Substitutions in a nanobody designed against a DUF86 domain-containing protein

The target was a DUF86 domain-containing protein from Lentisphaerota, possibly one domain of it: MNRDLDRIDHMLLSIEKILTITAVPYDEFMKSFEKQDAASLNFAILGEAAGRLSDEFRAGHPEIPWSSMIGMRNVLIHDYIKTDYRFIWEAAKKNLPSLKTELLKIRKSLS

The starting binder was a 113-residue nanobody (VHH): QVQLQESGGGLVQPGGSLRLSCAASGTILPDSLLGWYRQAPGKERELVASISSWIGPYYAESVEGRFTISRDNVKNTLYLQMNSLKPEDTAMYYCRDNYRLSWGQGTQVTVSS

The predicted pose of the binder on its target:
């Protein structure tokens, strides 16, 4: 199995989990530490998988915001003081649908 | 390695304005998640604002409507325009490249009458 394909599949799985977790009203998400923690974990997994792809692979797909995803993982892992869950919610609602579309195109080109 | 250097801090009266600058030496990726953080005495460090080409801009609730983050891609400089300053905005302000985990040295903002 292609290791790049495996990493793209890990990213897609994490995105699907986040989209499912945030498929509730905003107020419900903001009151649920369980949904907040699950979404944050899956954003961190997303950034980790993006970081494990090679520099060459990432350079070949400049339409993907690799540095933003890796940066977000770094914030979630290294800034232990307070996570702003509005930021998590907005990233999920505003940015993940188009990212999923682009990753599915890349996945198709690898299979 | 990227070095970040903040400037523009100072003493200002309540209701005043300051503009912080963060100059980068080295290459910052266009889609890097850049942020301004602050730490007041006796308080936890907090994210104030962040921006990237993919996600931006975002503001902490305490500063939304008063602060504006921006980036000049040509000058490789990050800005924080701070309006309607309050005593609770008093803190050391840091910029950060969250992709490289690079910090600036900090610039002090003091809001008092």
């Amino acid at each position: 199995m292609n290791r790049d394909l495996d990493r793209i599949d890990h990213m897609l799985l994490s995105i699907e989990k986040i989209l499912t977790i945030t498929a509730v009203p905003y107020d419900e998400f903001m009151k649920s530490f369980e949904k907040q923690d699950a979404a944050s974990l899956n954003f961190a997994i997303l950034g980790e998988a993006a970081g494990r792809l090679s520099d060459e692979f990432r350079a070949g797909h400049p339409e993907i915001p690799w540095s933003s995803m890796i940066g977000m993982r770094n914030v979630l892992i290294h800034d232990y003081i307070k996570t702003d869950y509005r930021f998590i919610w907005e990233a999920a609602k505003k940015n993940l649908p188009s990212l999923k579309t682009e990753l599915l195109k890349i996945r198709k080109s690898l299979s | 390695q990227v070095q970040l250097q903040e400037s523009g801090g100072g003493l200002v009266q309540p209701g005043g304005s300051l503009r912080l600058s963060c100059a980068a030496s080295g290459t910052i990726l266009p889609d890097s998640l850049l942020g301004w953080y602050r730490q007041a005495p006796g308080k936890e460090r907090e994210l104030v604002a962040s921006i990237s080409s993919w996600i931006g801009p975002y503001y902490a609730e305490s500063v939304e409507g008063r602060f504006t983050i921006s980036r000049d891609n040509v000058k490789n400089t990050l800005y924080l325009q701070m309006n309607s300053l309050k005593p609770e905005d008093t803190a050391m302000y840091y910029c950060r490249d969250n992709y490289r985990l690079s910090w600036g040295q900090g610039t002090q903002v003091t809001v008092s009458s």

Residues were numbered sequentially along each chain, without an antibody numbering scheme. All structures and changes in binding were computed, and none was measured.

The site was mostly helical. In the starting model, the binder's CDR1 loop lay against target Pro65 to Ser68, and CDR3 followed the same helix to His78 and reached Asp79. CDR2 covered target Ser68, Met69 and a second patch that included Asp84, Arg86, Phe87 and Asn95. Each trial altered the parent sequence, meaning the best design up to that point. All substitutions were in the binder.

Trial 1. R96Y replaced a CDR3 arginine that formed a salt bridge with target Asp79. Put simply, the binder was predicted to stick less tightly, and the parent sequence was kept. The variant could not be placed on the target with confidence. Tyrosine is uncharged, so losing the ion pair was a plausible cause.

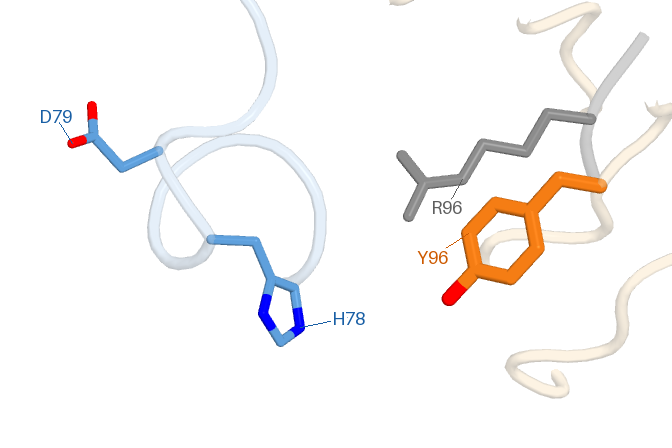
R96Y beside target His78 and Asp79, with the old side chain gray, the new one orange and target residues blue. Only one of the repeated predictions is pictured each time, with dashes for its possible hydrogen bonds; the text counts only contacts that most of the models share.

Trial 2. D31V in CDR1 was combined with I55F in CDR2. Asp31 had packed against target Pro65 and Ser67 and hydrogen-bonded to the Trp66 backbone, Ser67 and Ser68, while Ile55 had touched target Phe87. Under these substitutions, predicted affinity fell sharply, and both were dropped. No reliable binding mode emerged. Valine cannot accept side-chain hydrogen bonds and phenylalanine needs more room than isoleucine, but their effects could not be separated.

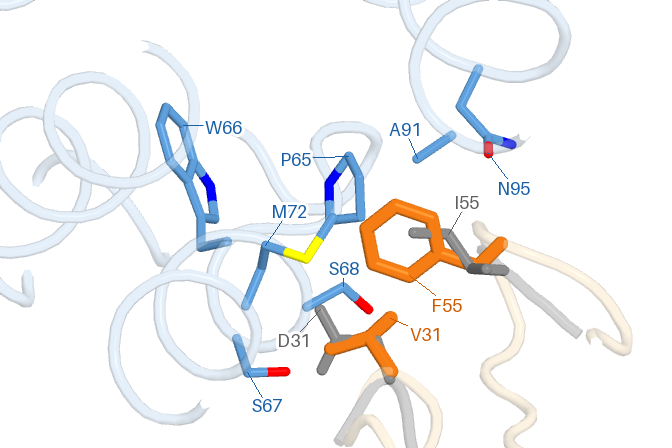
D31V and I55F with target Pro65 to Ser68, Met72, Ala91 and Asn95.

Trial 3. S52T in CDR2 was paired with N98T in CDR3. Ser52 had hydrogen-bonded to target Ser68, and Asn98 had rested on target Gly71 and Val75, its backbone bonded to Asn74. Predicted affinity was greatly diminished versus the parent sequence, which was retained. The variant's position on the target was uncertain. Threonine branches close to the backbone and may have fitted poorly at either site.

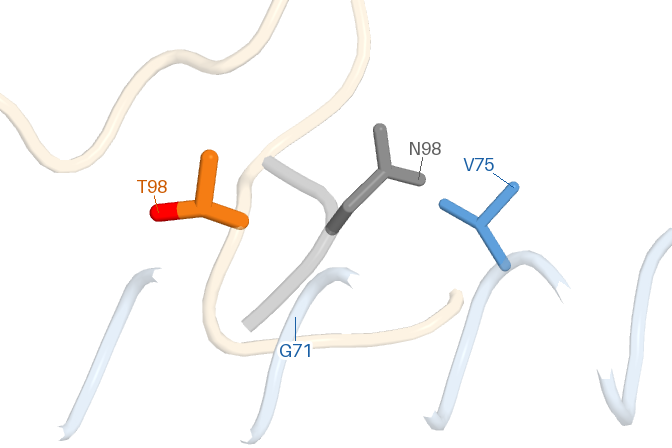
N98T near target Gly71 and Val75, with the variant laid onto the earlier design's pose.

Trial 4. D31I exchanged only the aspartate that hydrogen-bonded to the target's Trp66 to Ser68 segment. It was predicted to be highly detrimental to binding and was discarded. Again, no dependable complex was obtained. This segment begins a helix, where exposed backbone NH groups often favor a carboxylate, and isoleucine presumably could not satisfy them.

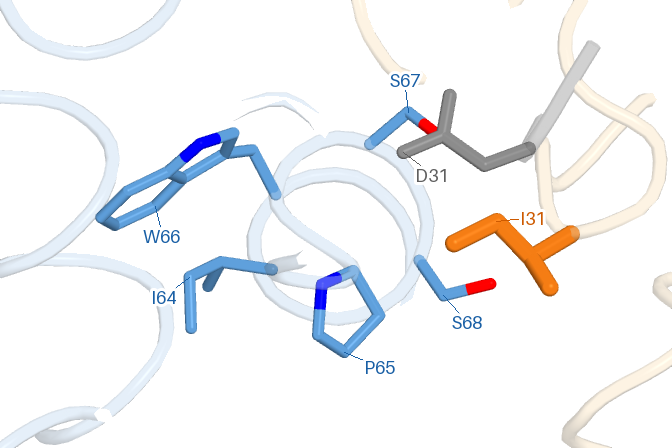
D31I beside target Ile64 to Ser68.

Trial 5. Y58H replaced a CDR2 tyrosine that hydrogen-bonded to target Asp84 and packed against Asp84, Arg86 and Phe87. The variant was predicted to hold the target more tightly and became the parent sequence. His58 kept all of those interactions, and binder Leu33 gained a contact with target Met72. The smaller ring may have let the binder settle closer while still donating a hydrogen bond.

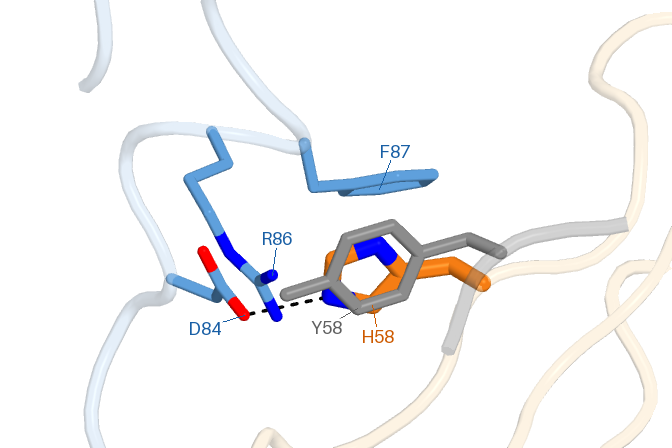
Y58H with target Asp84, Arg86 and Phe87.

Trial 6. L101M changed a CDR3 leucine lying against target Asn74 and His78. Under L101M, computed affinity went up, and the substitution was carried forward. Met101 touched the same residues. Its flexible, unbranched chain might have followed the helix surface better, but the contacts did not explain the gain.

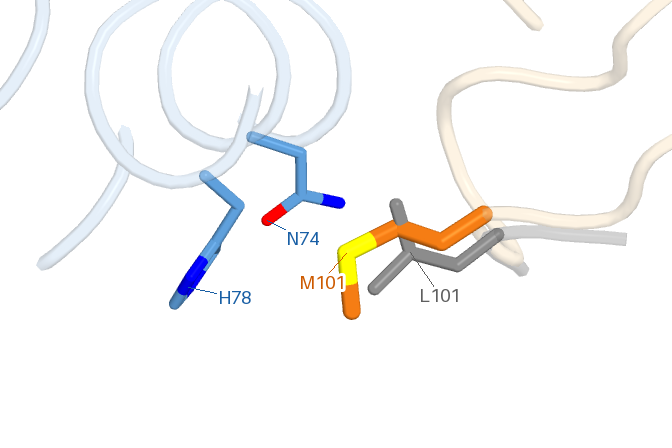
L101M against target Asn74 and His78.

Trial 7. L29M in CDR1 and I55L in CDR2 were made together. Leu29 had touched target Ser67, and Ile55 had touched target Phe87. Modelled affinity improved over the parent sequence, and both were adopted. Met29 stayed on Ser67, whereas Leu55 reached target Ala91 and Asn95 as well as Phe87. Leucine branches farther from the backbone and may have filled this patch better, although neither substitution was tested alone.

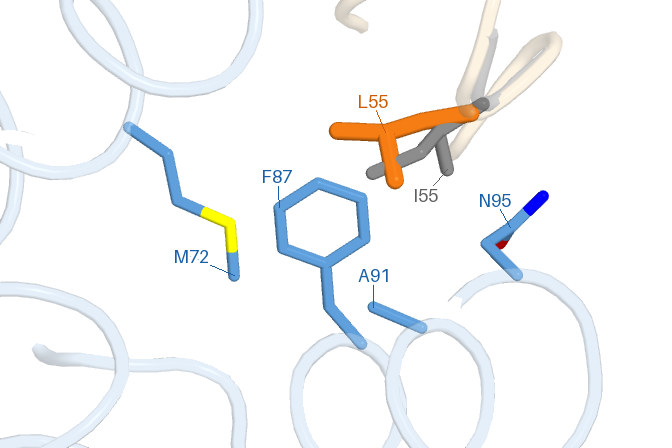
I55L among target Met72, Phe87, Ala91 and Asn95.

Trial 8. W54Y replaced a CDR2 tryptophan that packed against target Pro65, Ser68, Met69, Asn95, Leu96 and Leu99, with a backbone hydrogen bond to Asn95. The substitution was judged likely to weaken binding and was not kept. Tyr54 added a hydrogen bond to the Asn95 backbone but no longer reached Met69, Leu96 or Leu99. Binder Leu55 also traded target Ala91 for Ser68. The new polar bond apparently could not compensate for the nonpolar surface that the larger indole ring had covered.

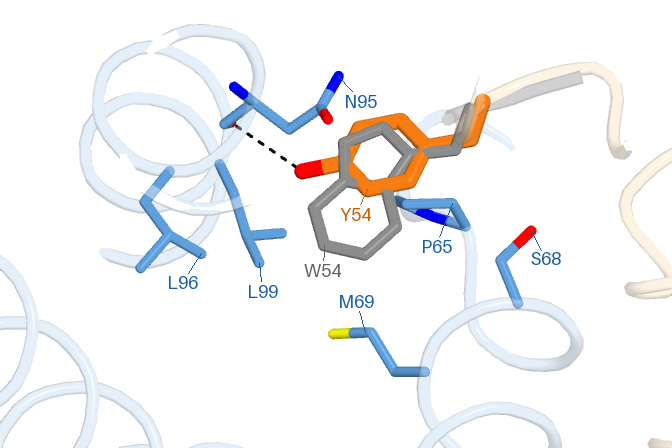
W54Y with target Pro65, Ser68, Met69, Asn95, Leu96 and Leu99.

Trial 9. P30K altered a CDR1 proline that had no persistent contact with the target. In short, the binder was expected to stick about as well as before, and the parent sequence stood. Lys30 also found no steady partner, which probably accounted for the neutral result. A framework contact between binder Tyr37 and target Ile81 was lost.

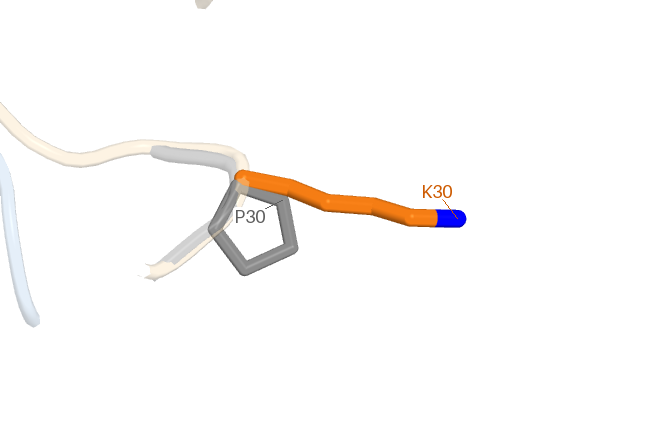
P30K, with no target residue close enough to be drawn.

Trial 10. S32E, S52N and L55V were introduced together. Ser32 in CDR1 had grazed target Ser67 and Ser68, Ser52 had hydrogen-bonded to Ser68, and Leu55 had covered target Phe87, Ala91 and Asn95. Under this combination, predicted affinity dropped steeply, and it was rejected. Glu32 only brushed Ser67, and Asn52 kept the bond to Ser68. Val55 retained only Phe87, and binder Met29 left Ser67. The shorter valine may have underfilled its patch, but the added charge at 32 or bulk at 52 could also have contributed.

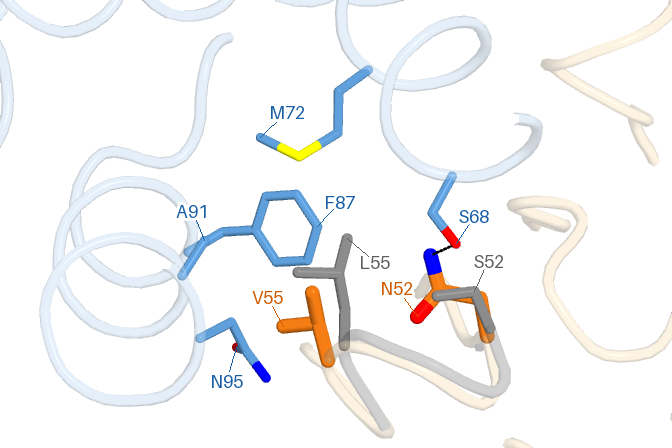
L55V and S52N with target Ser68, Met72, Phe87, Ala91 and Asn95.

Trial 11. H58R replaced the histidine that hydrogen-bonded to target Asp84 and touched Arg86 and Phe87. Predicted affinity was roughly retained, and the parent sequence was unchanged. The new arginine stayed on Phe87 and formed a salt bridge with target Glu90, but gave up Asp84 and Arg86, while binder Leu55 lost target Ala91. The gains and losses appeared to cancel.

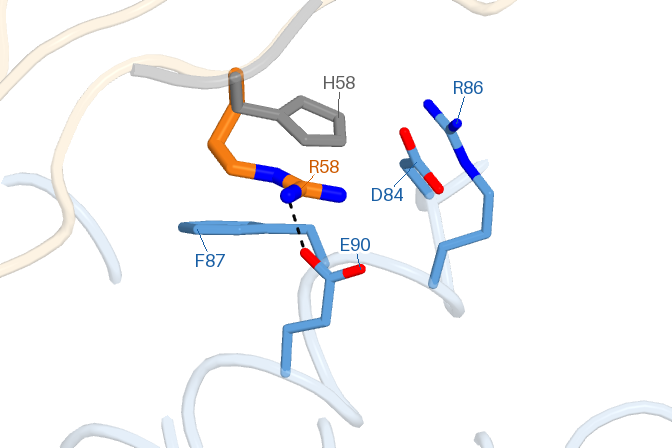
H58R with target Asp84, Arg86, Phe87 and Glu90.

Trial 12. D31G removed the side chain that packed against target Pro65 and hydrogen-bonded to Trp66 and Ser67. It was predicted to harm binding severely and was set aside. The model offered no trustworthy arrangement of the complex. Because glycine fared as poorly as isoleucine, crowding alone was an unlikely explanation, and the missing carboxylate was the common feature.

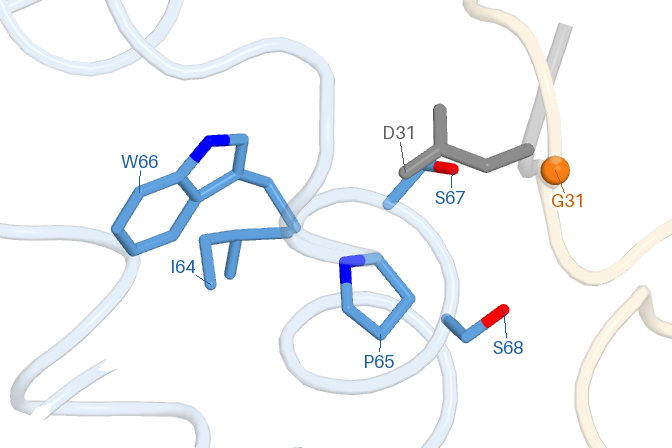
D31G beside target Ile64 to Ser68.

Trial 13. M101L restored the original leucine in place of a methionine that, in the current parent model, touched only target Asn74. The binder was predicted to stick about as tightly as before, so Met101 remained. Leu101 contacted both Asn74 and His78. Either nonpolar side chain seemed to suit this surface, suggesting that the advantage in trial 6 was marginal or depended on the surrounding sequence.

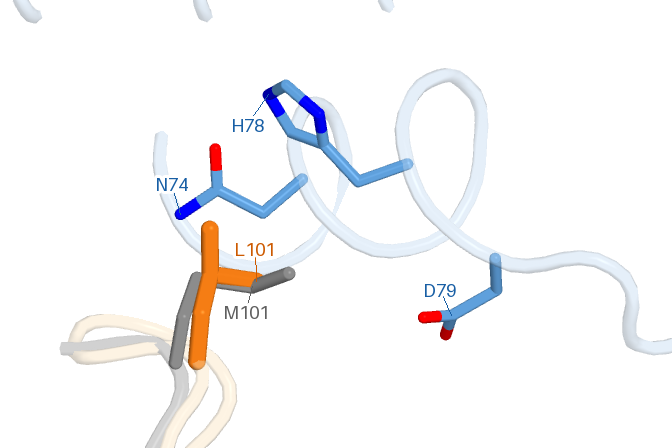
M101L near target Asn74, His78 and Asp79.

Trial 14. S32I replaced the serine that lightly touched target Ser67 and Ser68. Under S32I, computed affinity held about steady, and the substitution was not adopted. Ile32 packed against Ser67, but binder Met29, Tyr37 and Leu55 lost their respective contacts with target Ser67, Ile81 and Ala91. The added packing may simply have offset these losses.

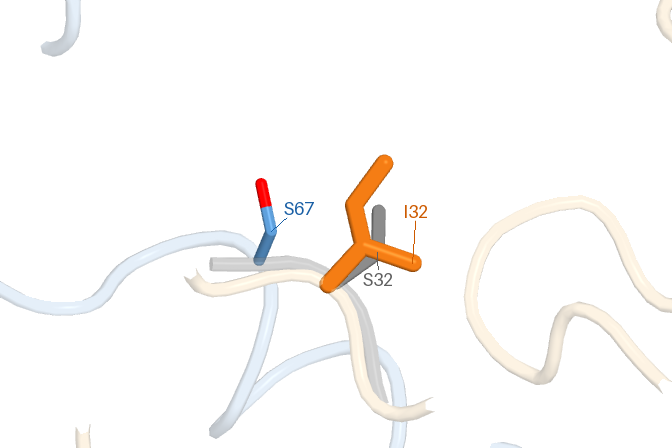
S32I next to target Ser67.

Trial 15. S32R was combined with Y99F in CDR3. Ser32 had made only glancing contact, whereas Tyr99 had packed against target Ser67 and Ile70, its backbone bonded to Asn74. Modelled affinity was far below that of the parent sequence, and the pair was dropped. The variant did not settle into a credible pose. A long, charged arginine may have disturbed CDR1, but this trial could not distinguish that from loss of the tyrosine hydroxyl.

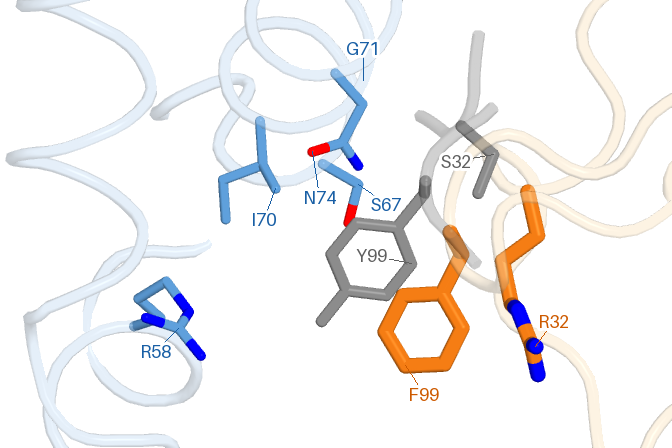
Y99F and S32R, laid onto the earlier design's pose, with target Arg58, Ser67, Ile70, Gly71 and Asn74.

Trial 16. M29D, P30K and Y99F were applied together. Met29 had touched target Ser67, Pro30 had lacked a steady partner, and Tyr99 had contacted target Ser67, Ile70 and Asn74. The set was predicted to benefit binding and became the parent sequence. Asp29 packed against Ser67 and hydrogen-bonded to it, Lys30 bonded to the backbone of target Pro62, and Phe99 preserved the tyrosine's contacts. Binder Asp31 lost its side-chain bonds to Trp66 and Ser67, while its backbone and that of Ser32 gained bonds to Ser67. CDR1 thus appeared to rearrange, with Asp29 perhaps assuming part of the role of Asp31. No single substitution could be credited, although tolerance of Phe99 here pointed toward Arg32 as the problem in trial 15.

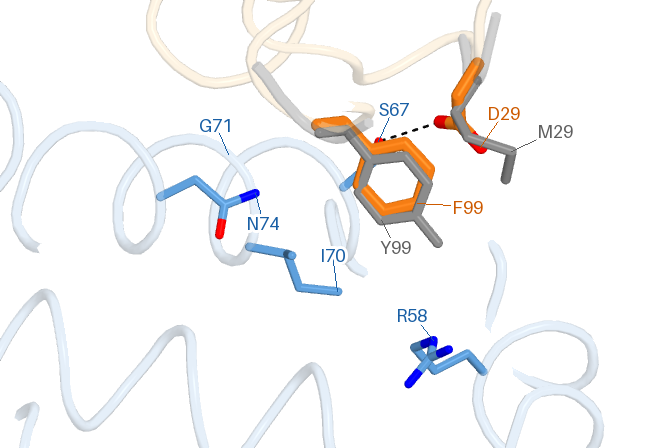
Y99F and M29D with target Arg58, Ser67, Ile70, Gly71 and Asn74.

The design from trial 16 was the best overall. It carried L29D, P30K, I55L, Y58H, Y99F and L101M, had a confidently modelled interface and was predicted to bind far better than the starting binder.

Final sequence: QVQLQESGGGLVQPGGSLRLSCAASGTIDKDSLLGWYRQAPGKERELVASISSWLGPHYAESVEGRFTISRDNVKNTLYLQMNSLKPEDTAMYYCRDNFRMSWGQGTQVTVSS

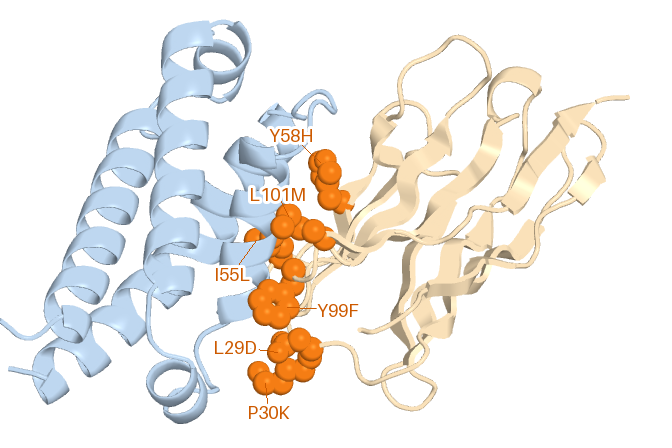
The whole final complex, with the target pale blue, the binder pale orange and side chains that differ from the start as orange spheres.

Overall, the predictions favored polar partners for the start of the target helix at Ser67 and Ser68. Binder Asp31 was retained there, with Ser52 nearby and Asp29 and Lys30 added as part of a combination. They also favored Trp54 against the target's nonpolar Met69, Leu96 and Leu99, Leu55 across Phe87, Ala91 and Asn95, and a positive Arg96 opposite Asp79. Position 58 did best with histidine or arginine, each able to reach a target carboxylate. Position 99 accepted tyrosine or phenylalanine against target Ile70, and position 101 accepted leucine or methionine against Asn74.

The predictions disfavored isoleucine or glycine at 31, and tyrosine at 54 or 96. Valine at 31, charged residues at 32, larger residues at 52, valine or phenylalanine at 55 and threonine at 98 appeared only in poorly performing combinations, so they warranted caution without being individually implicated.